Client: The target is small ribosomal subunit protein uS17, with this sequence: MVSKGKTVKDPGIPNITIPEKVCEDEDCPYHGSLRVRGITLEGVIVKYRGTKAAVIERQYLYYDSKYKRYERRRSRIHAHVPPCINVREGDKVIIGECRPLSKSISFVVLGKVS

The starting minibinder is: SELEELFRELLEAIERKEAERAIEAIRRIEDYVSQEDAEKLIDIRFMIKDAKPEEWPAIRENAEMIAERVLG

In silico complex, binder last:
Amino acid sequence: MVSKGKTVKDPGIPNITIPEKVCEDEDCPYHGSLRVRGITLEGVIVKYRGTKAAVIERQYLYYDSKYKRYERRRSRIHAHVPPCINVREGDKVIIGECRPLSKSISFVVLGKVS
Amino acid sequence: SELEELFRELLEAIERKEAERAIEAIRRIEDYVSQEDAEKLIDIRFMIKDAKPEEWPAIRENAEMIAERVLG
């Protein structure tokens, strides 16, 4: 029986930076009650002012059969940043989907990719 | 199967360009597929959210590719 962890919420990525300090944010996946889906995404923070939410940009490939080639596309995802996670613009991060925290925020930053 | 019905719902929603309906179908499918396929489906959700009219054919093709891979 694993008593420390519980839970699930390990993203399964070995190089993620785990928070060193405990926070009191109810919307923290580590220290609060926020549940996160097991599916995670990787992206780069392109906008973050140090509080609340960041904008993560994710590049992906999609196939265009009319031209028979893959094209690169980008999406911007708004994600909550728990106070215990120290990140800044330009950092590569892992995010996970959670319940809607606001109209535009349904992801949370799980940590920085080391 | 339930997964086959979800993909049929997704493709019908895409055919009719019904963005919220398609996104909801995708969210349900995500729980039944591999991590890799779920990531691709989430990317499609974001394509749909901001889709221009000319992008819907590509969205349909990419969704069909995932359906074929998953349903076999």

Consultant: All structures and binding effects discussed here are model predictions, not experimental findings.

Client: In helix 3, the binder's Glu39 lies against target Leu41 and forms a salt bridge with Arg58. What would you expect E39Q to do to binding?

Consultant: Probably strengthen it, so the edit is kept. Gln39 gives up the salt bridge, stays against Leu41 and hydrogen-bonds to the backbone of target Thr40, a bond the binder's Gln35 loses. A neutral amide may suit this spot because it can donate a hydrogen bond as well as accept one.

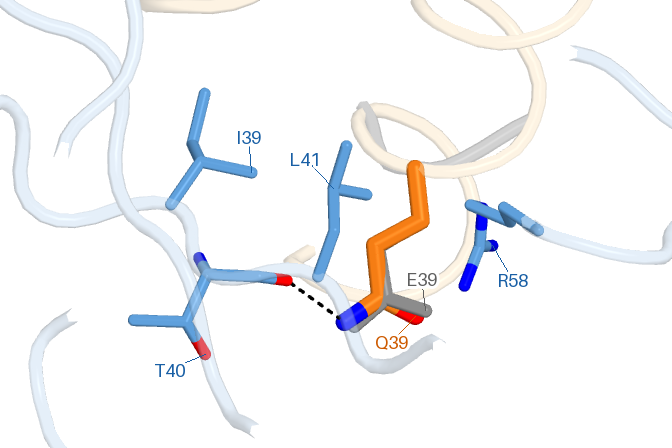
E39Q near target Thr40, Leu41 and Arg58, with the old side chain gray, the new one orange and target residues blue. Each close-up shows one of several predicted models, with close polar atoms joined by dashes; the discussion ignores those that don't recur across predictions.

Client: Glu30, in binder helix 2, pairs with target Arg37 but sits near the like-charged Glu97. Is the E30R mutant worse at binding than the best design so far?

Consultant: Yes, it is predicted to be worse. Arg30 pairs with Glu97 and touches Ile39, but puts a positive charge beside Arg37. The binder's Arg27 and Asp31 also lose their bonds to Arg37, and Arg27 its bridge to Glu97. Reversing the charge seems to upset the whole network.

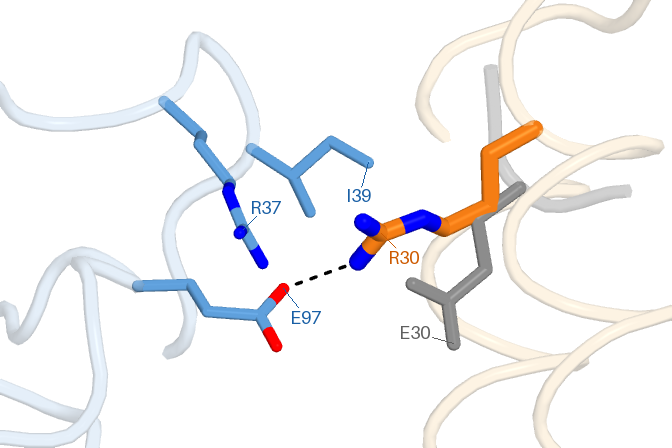
E30R with target Arg37, Ile39 and Glu97.

Client: Ala58, in binder helix 4, rests on target Tyr62. How does A58S alter the interaction?

Consultant: The modelled interaction is enhanced, and Ser58 joins Gln39 in the design. It still rests on Tyr62 and adds hydrogen bonds to that residue and to both the side chain and backbone of target Ser65. Nearby contacts shift too, but the likely gain is a hydroxyl that reaches polar partners with little added bulk.

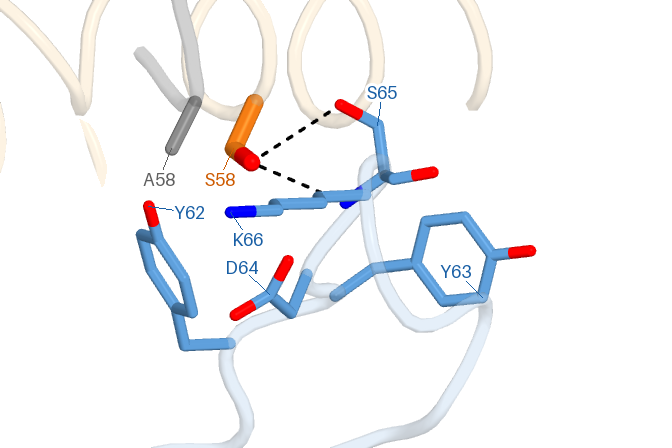
A58S beside the target stretch from Tyr62 to Lys66.

Client: The binder's Glu61 now leans on target Tyr63 and Ser65. What do you expect from E61D?

Consultant: Probably no real change in binding, so Glu61 stays. The shorter aspartate trades that packing for a hydrogen bond to Ser65, apparently an even exchange.

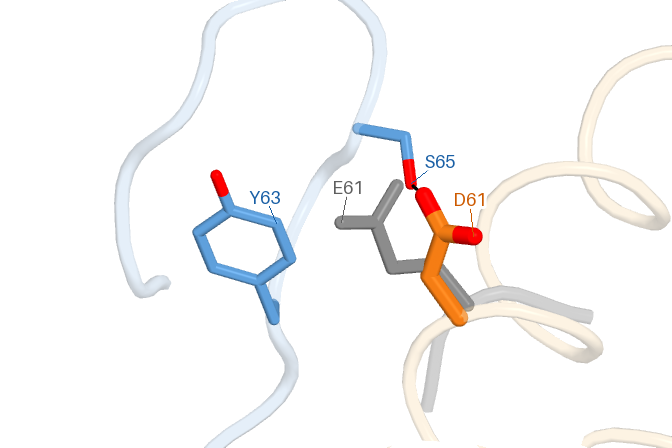
E61D with target Tyr63 and Ser65.

Client: Back to the binder's Ser58, with its bonds to target Tyr62 and Ser65. Does the S58Q mutant bind worse than the best design so far, or better?

Consultant: Worse, by prediction. Gln58 keeps the contacts with Tyr62 but loses both bonds to Ser65. The longer side chain may carry its polar end too far to serve the loop.

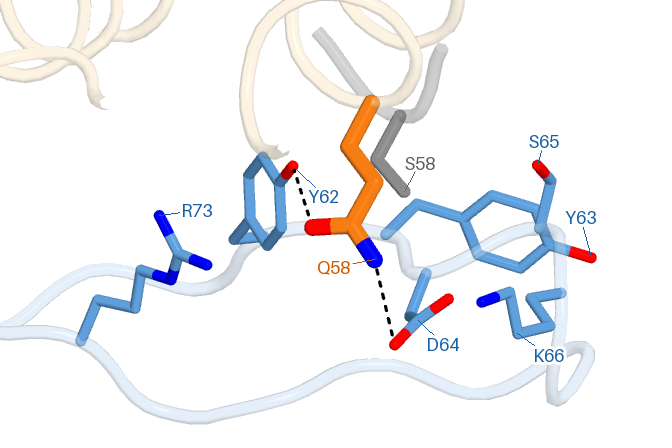
S58Q near target Tyr62, Ser65 and Arg73.

Client: Glu55, in binder helix 4, makes a salt bridge with target Arg73. Tell me how E55Y affects the interaction.

Consultant: The predicted interaction is diminished. Tyr55 finds no stable partner on the target, so the charge pair is lost with nothing at that position to replace it, which is the likely cost.

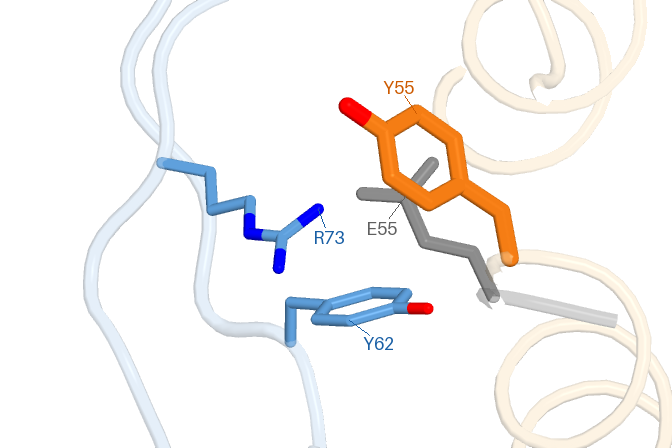
E55Y with target Tyr62 and Arg73.

Client: What would E55H, replacing that same partner of target Arg73, do to binding?

Consultant: Probably weaken it. His55 makes no lasting contact with the target either. Histidine is polar, but it offers the arginine no negative charge, so polarity alone seems insufficient.

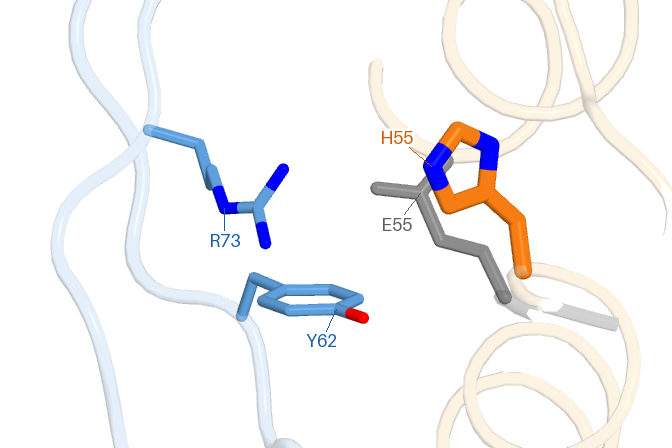
E55H with target Tyr62 and Arg73.

Client: Glu64, also in binder helix 4, has no consistent contact with the target. Is the E64R mutant worse at binding than the best design so far?

Consultant: No, it is predicted to be better, and Arg64 is carried forward with Gln39 and Ser58. The arginine does not settle on the target either, so contacts don't explain the gain. An effect on the binder's own helix or overall charge is possible, but that is speculation.

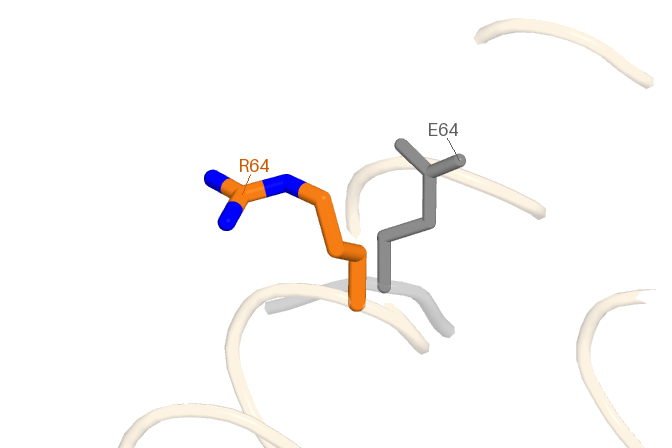
E64R, with no target residue close enough to be drawn.

Client: Met47, in binder helix 3, lies across target Tyr60 and Tyr62. How does M47T change the interaction?

Consultant: In the model it is greatly diminished. Thr47 still touches Tyr62, but meets Tyr60 through a hydrogen bond instead of packing. The binder's Phe46 also leaves target Ser75, and helix 4 contacts rearrange. A short, branched side chain probably cannot cover two aromatic rings as flexible methionine does.

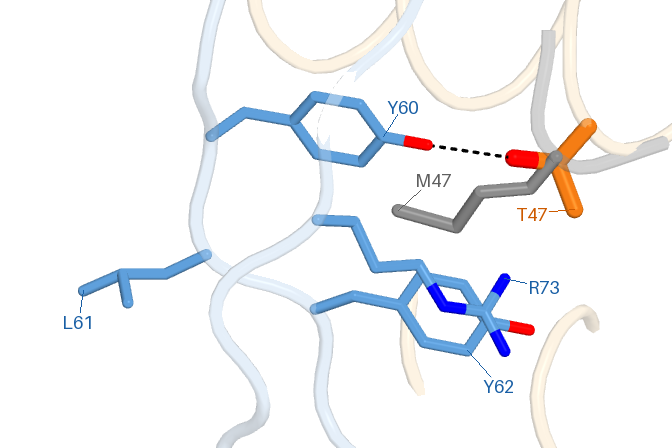
M47T with target Tyr60, Leu61, Tyr62 and Arg73.

Client: Next door, the binder's Phe46 sits on target Ser75 and Ile77. What would you expect of F46M?

Consultant: Probably much weaker binding. Met46 loses both contacts and touches target Phe107 instead. Being hydrophobic is apparently not enough here, and the broad, flat ring may be what fits this patch of strands.

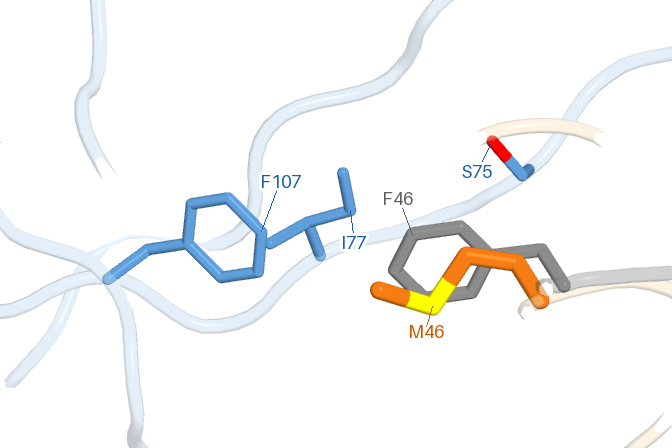
F46M with target Ser75, Ile77 and Phe107.

Client: E55D shortens the binder's acid that pairs with target Arg73. Is this mutant worse at binding than the best design so far, or better?

Consultant: It is computed to be worse. Asp55 keeps the charge but only grazes Tyr62 and Arg73. With one methylene fewer, it seems unable to reach far enough for the salt bridge.

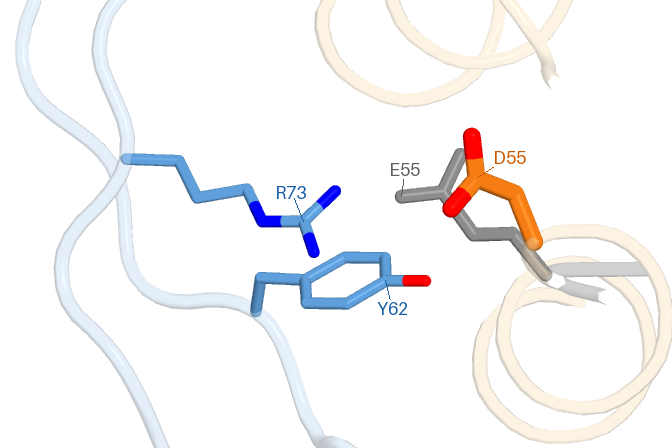
E55D with target Tyr62 and Arg73.

Client: Pro57, in binder helix 4, just brushes target Ser65. What effect does P57L have on the interaction?

Consultant: It leaves the predicted interaction essentially unaltered, and Pro57 remains. Leucine makes the same marginal contact, which suggests this position contributes little to the interface with either side chain.

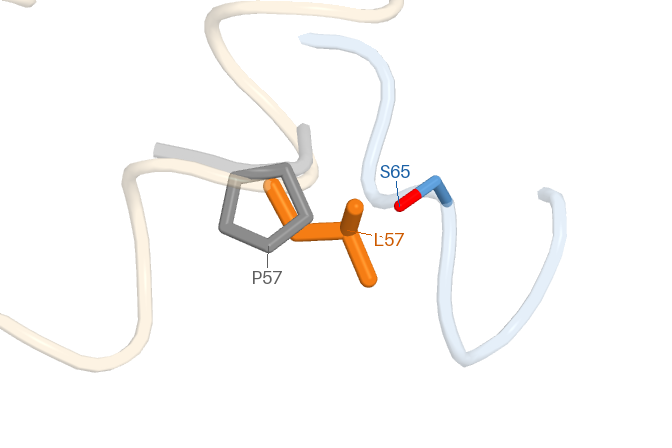
P57L beside target Ser65.

Client: What do you expect F46N to do, replacing the binder's ring over target Ser75 and Ile77?

Consultant: Probably weaken binding a great deal. Asn46 keeps Ser75 but loses Ile77, and although the binder's Ile42 picks up target Phe107, that does not compensate. Both replacements for Phe46 give up Ile77, so covering that hydrophobic side chain looks important.

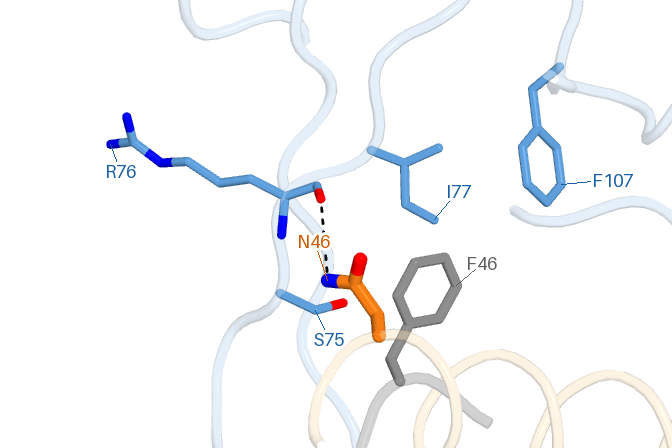
F46N with target Ser75, Arg76, Ile77 and Phe107.

Client: Asp43, in binder helix 3, forms a salt bridge with target Arg58 and touches Tyr60. Does the D43V mutant bind better or worse than the best design so far?

Consultant: Far worse, the prediction says. Val43 keeps Tyr60 but cannot pair with Arg58, and the binder's Phe46 and Glu61 lose contact with target Ser75 and Ser65, respectively. Since E39Q, Asp43 has been the only acid paired with Arg58, which may explain the size of the loss. Valine is also a modest helix former.

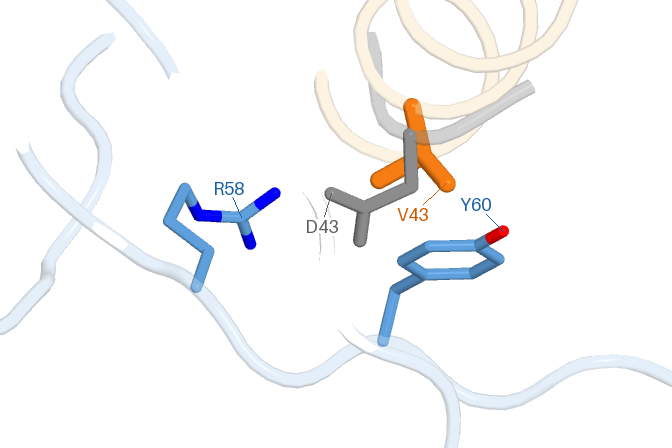
D43V with target Arg58 and Tyr60.

Client: How does E55F, in place of the binder's salt bridge to target Arg73, alter the interaction?

Consultant: The computed interaction is sharply diminished. Phe55 does lie against Arg73, but that seems a poor substitute for a charge pair. All the replacements at this position lose the bridge, though the contacts don't show clearly why this one costs most.

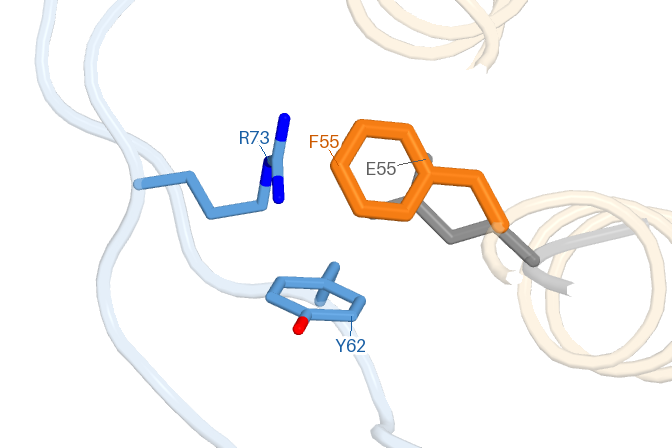
E55F with target Tyr62 and Arg73.

Client: The binder's Ser58 rests on target Tyr62 and hydrogen-bonds to Ser65. What would S58N do to binding?

Consultant: Probably weaken it. Yet Asn58 hydrogen-bonds to Tyr62, Ser65 and the backbones of Tyr63 and Ser65, and also touches target Asp64, while the binder's Glu61 comes off Tyr63. These richer contacts don't explain the decline. Since glutamine also falls short of serine, the site may prefer a small side chain.

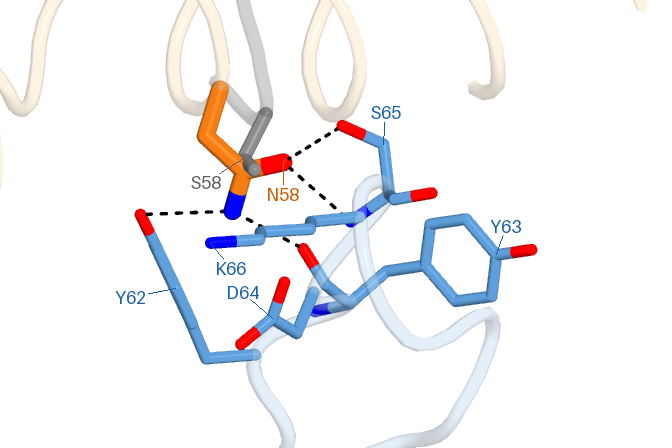
S58N beside the target stretch from Tyr62 to Lys66.

Client: Gln35, in binder helix 3, touches target Ile39 and hydrogen-bonds to the backbone of Gly38. Is the Q35M mutant worse at binding than the best design so far?

Consultant: No, they are predicted to be comparable, so Gln35 stays. Met35 keeps the contact with Ile39 and drops the hydrogen bond. That bond may be worth little, or the more hydrophobic side chain may make up for it.

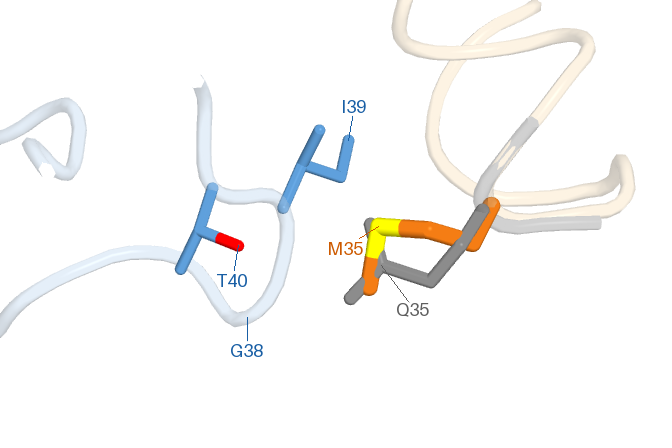
Q35M with target Gly38, Ile39 and Thr40.

Client: Which design is best overall?

Consultant: The one combining E39Q, A58S and E64R. It is predicted to bind far better than the starting design, and its modelled interface is a confident one. Its sequence is: SELEELFRELLEAIERKEAERAIEAIRRIEDYVSQEDAQKLIDIRFMIKDAKPEEWPSIRENARMIAERVLG

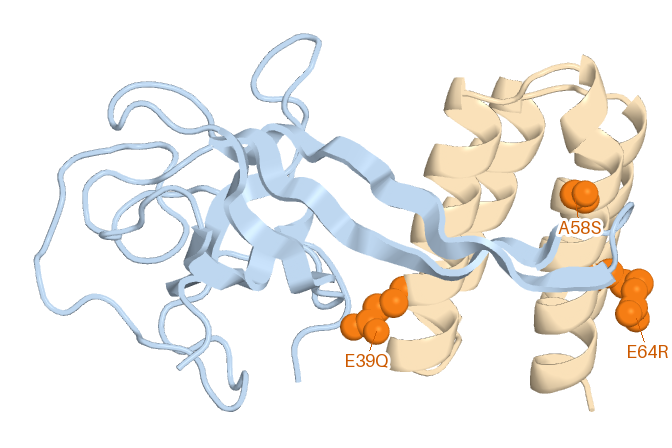
The final complex, with the target pale blue, the binder pale orange and the side chains that differ from the start as orange spheres.

Client: What does this target want from a binder?

Consultant: The predictions favor hydrophobic packing supported by well-placed acids. On binder helix 3, they favor an aromatic ring at 46 over target Ser75 and Ile77, and a long nonpolar side chain at 47 across Tyr60 and Tyr62. The target's arginines are best met by the binder's Glu30 at Arg37, Asp43 at Arg58 and Glu55 at Arg73, where length appears to matter as well as charge.

They also favor a neutral amide at binder position 39, by the target's Thr40 backbone, and a small hydroxyl at 58, by Ser65. Arginine is preferred to glutamate at 64 for unclear reasons, and 35, 57 and 61 each tolerate the one alternative tried. Binder Ile42 on target Ile39 and Leu41, and Asn62 and Met65 on Tyr63, also belong to the interface but are untested.

They argue against removing or reversing the charges at 30, 43 and 55, shortening Glu55, shrinking Phe46 or Met47, and enlarging Ser58, even when the replacement makes extra contacts.